The binder covers a largely hydrophobic, mostly helical surface on a bacterial GntR family transcriptional regulator, with loops and charged residues around the rim. The starting design is an 80-residue minibinder of three helices.

Target sequence: MPIRERVFTYLKNAILEGEYQAGDRLIERELAEKLNISRTPIREALLRLESLGFVKTLPRKGVVVTKITYEDVLEVFTILTSLEVLAVKLAAQKMDEETASELDQMIEHINGVLAGEIETEISIFHIEHNDALYKA

Starting binder sequence: NQRLKDAFLQIKDFFLRYLMQLKDENGNDAEIQAKVAKARDLVHQIIDMLVNGDDDHEKLARLKADWLQTLEEIMDKIAQ

Here is the predicted structure of the unmutated complex.
């Protein structure tokens, strides 16, 4: 397994298990010393974690663990319910162009929410559930 | 469908991150700690059913309702 993949898995699990808390800084130099590896695989792992929403790069502070709100959780729970409906449609072999498009849009929206790219305001959430009204 | 399974697993990680955040922010409250542990177990059960394609919809609905209720109880306790 590549070193960058091992670093990514280590840091992801450390965040999930609370070793790094929301707002904590992840400093490349300190991580490189702790893990006894070069900074390149650490930087690559942090970029991947940022793309997945585990961390965010802030001016002057560097890379910090992101904070999740209760409103974010409720939004994702509603998306989960929509994904369940889609899973039933796929299991029933009712795959059509509209269903495939819905799946693609939901996956894209989830990735945006997880990466912190989409605001948690109700209007943004409604865009996903109503293509005609909230697609902006 | 692997994309759908991956989405469920990403949602699992997201919920577990939030629950760990609640655990860390409320370390002095044993009631919150117990409810967080219950909520984490429920997340695992819900997502495992979805990833495995388990069609026991009644059980899934009960687990989801229990999860939301547990989360609401945590938030009510924090607000006190």
């Amino acid at each position: 397994m590549p070193i960058r993949e091992r670093v990514f898995t280590y840091l992801k699990n450390a965040i999930l298990e609370g070793e790094y808390q929301a707002g904590d800084r992840l400093i490349e130099r300190e991580l490189a010393e702790k893990l006894n590896i070069s900074r390149t695989p650490i930087r690559e792992a942090l970029l991947r974690l940022e793309s997945l929403g585990f961390v965010k790069t802030l001016p002057r502070k560097g890379v910090v663990v992101t904070k999740i709100t209760y409103e974010d959780v409720l939004e994702v729970f509603t998306i989960l319910t929509s994904l369940e409906v889609l899973a039933v449609k796929l299991a029933a072999q009712k795959m059509d162009e509209e269903t495939a498009s819905e799946l693609d849009q939901m996956i894209e929206h989830i990735n945006g929410v997880l990466a912190g790219e989409i605001e948690t305001e109700i209007s943004i959430f409604h865009i996903e559930h109503n293509d005609a009204l909230y697609k902006a | 469908n692997q994309r759908l399974k991956d989405a469920f697993l990403q949602i699992k990680d997201f919920f577990l991150r939030y629950l760990m955040q609640l655990k860390d922010e409320n370390g002095n409250d044993a009631e919150i700690q117990a409810k967080v542990a219950k909520a984490r177990d429920l997340v695992h059960q819900i997502i495992d059913m979805l990833v495995n394609g388990d069609d026991d919809h009644e059980k899934l609905a009960r687990l989801k309702a229990d999860w939301l209720q547990t989360l609401e109880e945590i938030m009510d306790k924090i607000a006190q």

All structures and binding outcomes here are predictions, with no experimental measurements behind them. Each trial alters the current lead, initially the starting design. Residues belong to the binder unless marked as the target's.

## Trial 1

Changing R to Q at position 3, L to F at 4, F to Y at 15 and R to G at 17 sends computed binding far down. Position 3 loses its salt bridge to target D104. Glycine gives up R17's hydrogen bonds and most of its packing against target L16, F54 and I68, and may also loosen helix 1. F4 reaches more of the target and Y15 gains a hydrogen bond, but the losses seem to dominate.

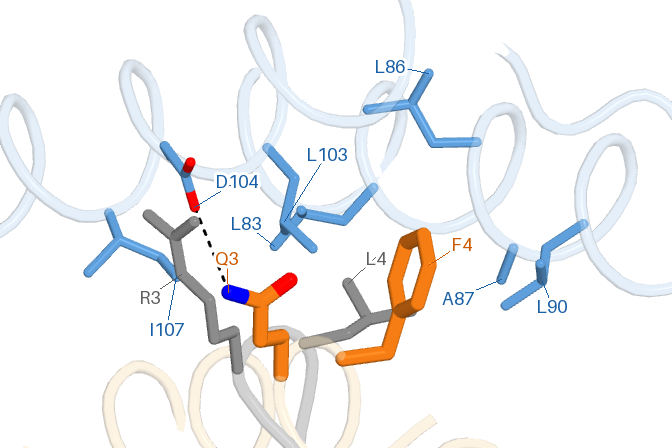
L to F at position 4 and R to Q at 3 near target L83, A87 and D104, with old side chains gray, new ones orange and target residues blue. Here and below, any dashes link polar atoms that lie close in one sampled model; the text goes by what most predictions agree on, which may be fewer bonds.

## Trial 2

With Q to H at position 10 and M to Q at 20, the design scores above the start and becomes the current lead. H10 adds a hydrogen bond to the backbone of target L52. Q20 keeps methionine's contacts with target E17 and G18, reaches target L16 and bonds to the backbone of target E17. Either new polar contact could contribute.

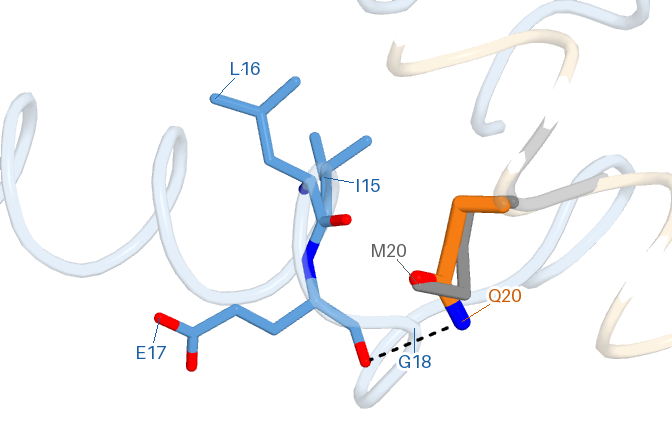
M to Q at position 20, beside target L16, E17 and G18.

## Trial 3

This trial changes F to H at position 8, E to I at 25, L to F at 60 and K to A at 64, and scores far below the current lead. No reliable binding pose emerges, so only the old contacts offer clues. Histidine is probably too polar for F8's patch of target L80, L83 and A87. I25 and A64 also cannot form the former salt bridges to target K67 and E84.

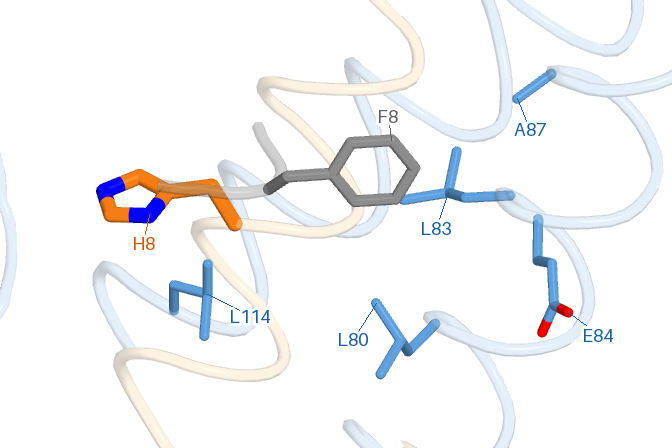
F to H at position 8, overlaid on the earlier design's pose near target L80, L83 and A87.

## Trial 4

After Y to M at position 18 and L to F at 60, computed binding holds about level. M18 retains the tyrosine's contacts with target I68, Y70 and V73, missing only target T69, so a flexible hydrophobic chain seems adequate. F60 rests against target E84 as leucine does, making it an unlikely sole cause of the drop in trial 3.

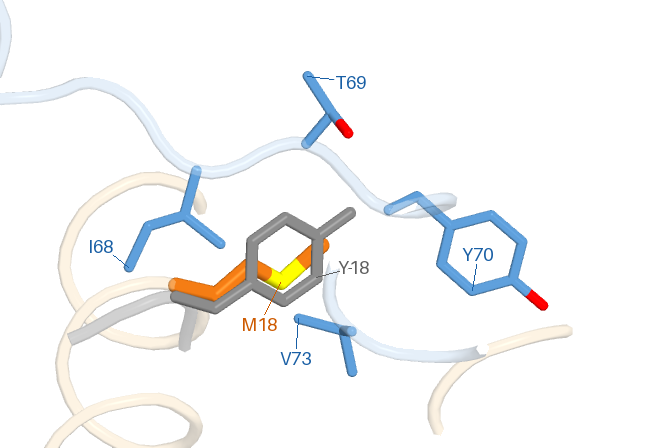
Y to M at position 18, with target I68, T69, Y70 and V73.

## Trial 5

Pairing L to I at position 4 with F to W at 8 makes little difference to computed binding. I4 trades target L83 for target L103, while W8 still covers target L80 and L83. Both sites stay hydrophobic, which may be why the new shapes are tolerated.

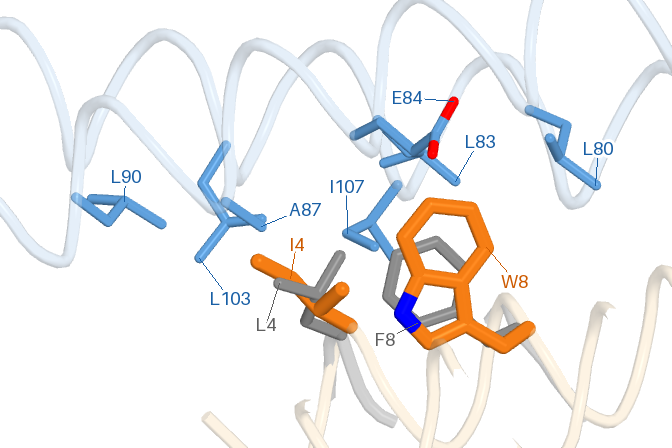
L to I at position 4 and F to W at 8, near target L80, L83, A87 and L103.

## Trial 6

The changes are F to L at position 15 and L to A at 16, and computed binding goes down. The F15 ring spans target V73, V76 and F77, whereas leucine only grazes the first of these. Position 16 loses a marginal contact with target L16. Thinner hydrophobic packing is a plausible cause.

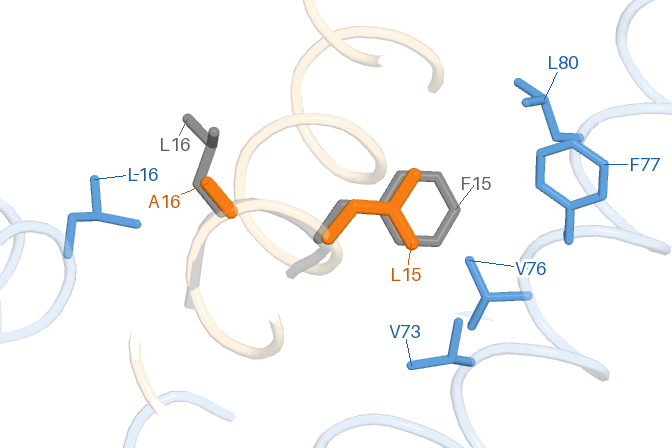
F to L at position 15 and L to A at 16, with target L16, V73, V76 and F77.

## Trial 7

A variant with H to Q at position 10, F to L at 15, Y to F at 18 and K to M at 64 scores about level with the current lead. Q10 loses the backbone hydrogen bond and L15 again makes little contact, while F18 preserves the tyrosine's packing. M64 exchanges polar bonds for packing against target L80 and T81, R3 gains a salt bridge to target E108, and H57 bonds to target E84. These gains may offset a cost at position 15, or A16 may have mattered in trial 6.

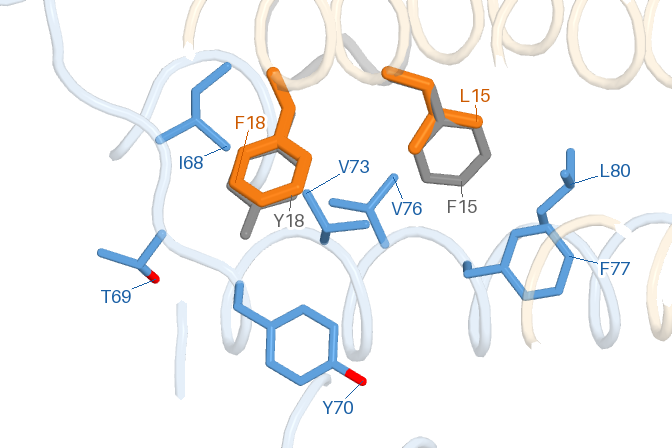
Y to F at position 18 and F to L at 15, near target I68, Y70, V73 and F77.

## Trial 8

On changing F to I at position 14 and D to I at 24, computed binding goes up, and both changes carry forward. I14 keeps target V76 and L114 but drops the ring's contacts with target I68, D72 and V73. I24 meets target Q21, as aspartate did. A compact residue at 14 may let the helix seat better, consistent with R17 now reaching target I15. Removing the charge at 24 could also help.

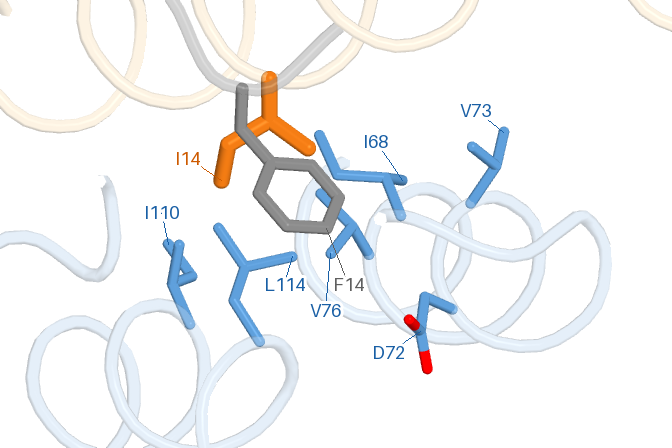
F to I at position 14, among target I68, D72, V73, V76 and L114.

## Trial 9

Together, N to D at position 28 and W to F at 67 leave computed binding essentially unchanged. Position 28 lies in a loop and makes no lasting target contact in either form. F67 loses target V73 but keeps target F77, so the smaller ring appears sufficient.

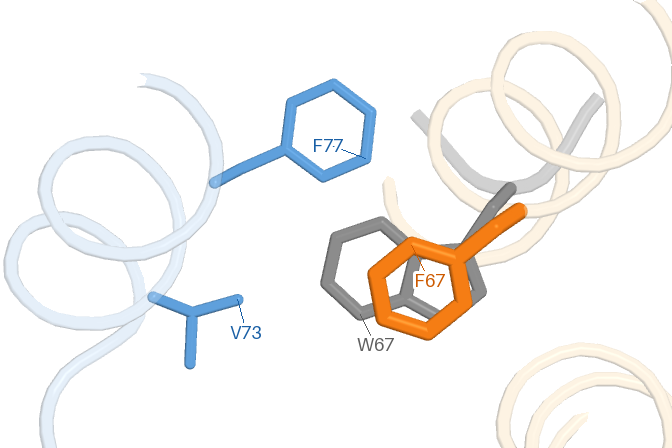
W to F at position 67, beside target V73 and F77.

## Trial 10

Combining F to I at position 8, I to L at 14, L to N at 68 and E to M at 72 scores below the current lead. I8 only brushes target L83, where the ring lay against both target L80 and L83. L14 adds contacts with target I68 and V73, while positions 68 and 72 keep their neighbours. Lost packing at 8 is a likely contributor, though it is not tested alone.

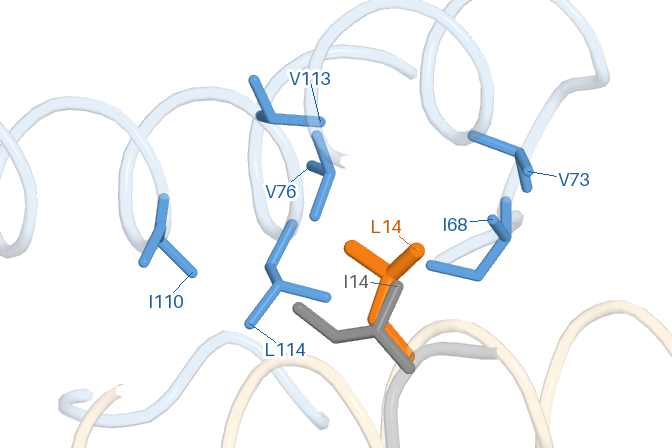
I to L at position 14, with target I68, V73, V76 and L114.

## Trial 11

With A to P at position 30 and M to Q at 75, computed binding stays about the same. Position 30, in helix 2, has no steady partner on the target. Q75 lies against target Y70 as methionine does, suggesting that this site accepts a polar chain, even though L71 loses contact with the same ring.

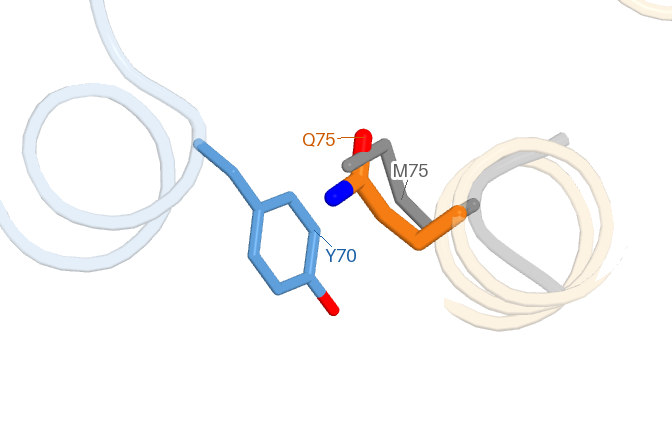
M to Q at position 75, beside target Y70.

## Trial 12

Here the changes are H to Q at position 10, Y to F at 18, I to T at 24 and D to E at 76, and the design roughly ties with the current lead. F18 and T24 retain the existing packing, and position 76 stays off the interface. The hydrogen bonds from positions 10 and 20 disappear, so those bonds alone may not explain trial 2.

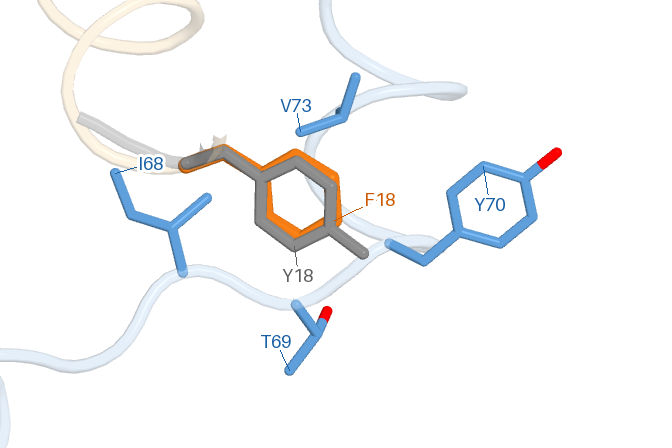
Y to F at position 18, with target I68, T69, Y70 and V73.

## Trial 13

Changing N to D at position 28 and M to Q at 75 has no clear effect on computed binding. The loop residue again stays off the target, and Q75 maintains the contact with target Y70, leaving the interface much as it was.

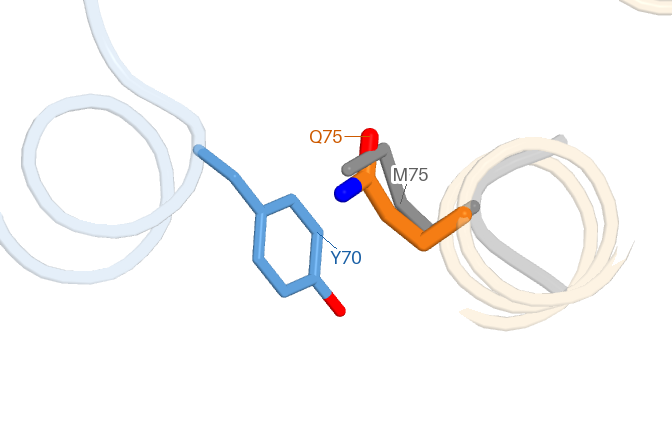
M to Q at position 75, next to target Y70.

## Trial 14

The design with R to I at position 17, A to P at 30, E to K at 72 and M to Q at 75 scores above the current lead and replaces it. I17 gives up arginine's hydrogen bonds to target G53 and T66 but keeps its packing against target I15, L16, F54 and I68. That nonpolar patch may prefer an uncharged chain, and I14 now reaches target F54 too. P30 and Q75 were neutral together in trial 11, which points toward position 17 or 72. K72 only skims target Y70, although its reversed charge could matter.

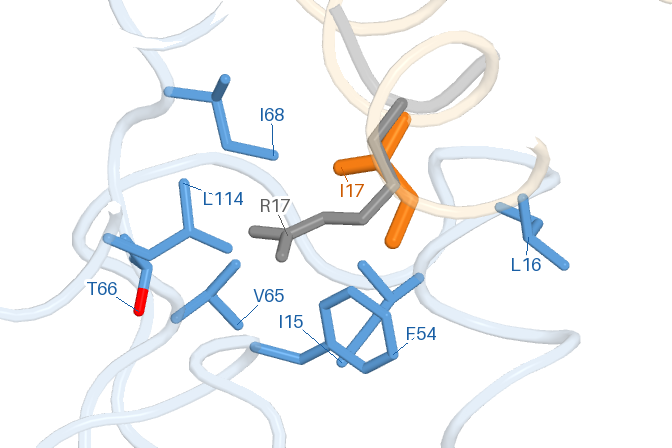
R to I at position 17, among target I15, L16, F54, T66 and I68.

## Trial 15

After K to L at position 64 and L to P at 68, computed binding is about level. Both residues still touch target F77, but L64 loses the hydrogen bond to target T81 and the salt bridge to target E84. New packing by F8, I47 and L60 may compensate. Proline usually strains a helix, and the contacts do not explain why it is tolerated here.

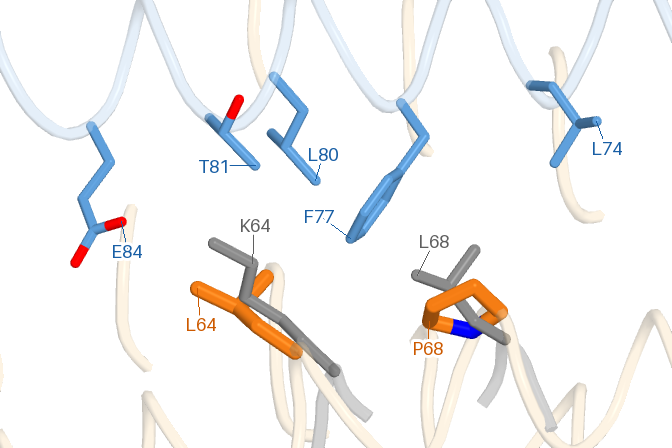
K to L at position 64 and L to P at 68, near target F77, T81 and E84.

## Trial 16

Changing L to E at position 4 and I to W at 14 brings computed binding down. E4 loses target L83 and puts a charge beside the target's nonpolar A87 and L103. W14 adds target D72 and V73, both once touched by F14. The misplaced charge, the bulky ring or both may be responsible.

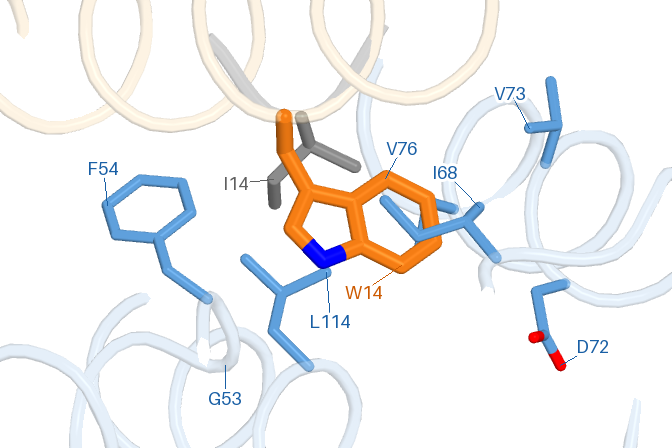
I to W at position 14, with target F54, I68, D72, V73, V76 and L114.

## The resulting design

The best design overall comes from trial 14 and scores far above the start. It carries H10 and Q20 from trial 2, I14 and I24 from trial 8, and I17, P30, K72 and Q75 from trial 14.

Final binder sequence: NQRLKDAFLHIKDIFLIYLQQLKIENGNDPEIQAKVAKARDLVHQIIDMLVNGDDDHEKLARLKADWLQTLKEIQDKIAQ

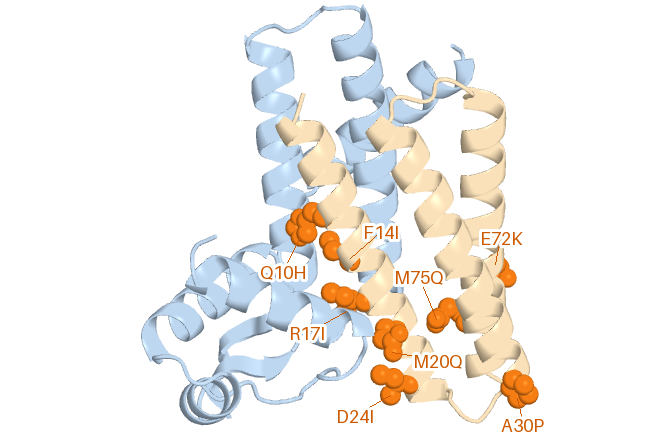
The whole final complex, with the target pale blue, the binder pale orange and side chains that differ from the start as orange spheres.

The predictions favor a continuous hydrophobic face on helix 1. L4, F8, I11 and F15 cover the target helix from V73 to A87, with large nonpolar rings apparently preferred at 8 and, less certainly, at 15. Isoleucines at 14 and 17 seem to suit the patch around target F54 and I68. Position 18 accepts tyrosine, phenylalanine or methionine.

Around this face, the favored design places polar groups: H10, Q20 and Q21 bond to the target backbone, while R3, D13 and E25 pair with target D104, K12 and K67. Helix 3 covers target F77 and Y70 through positions 64, 67, 68 and 75, and tolerates more varied side chains.

Because every trial combines changes, the cautions are inferences. The predictions favor avoiding a charge at 4, histidine or a smaller aliphatic chain at 8, a bulky ring at 14 and glycine at 17. Side chains that match the local shape and polarity appear to serve better than those that simply touch more of the target.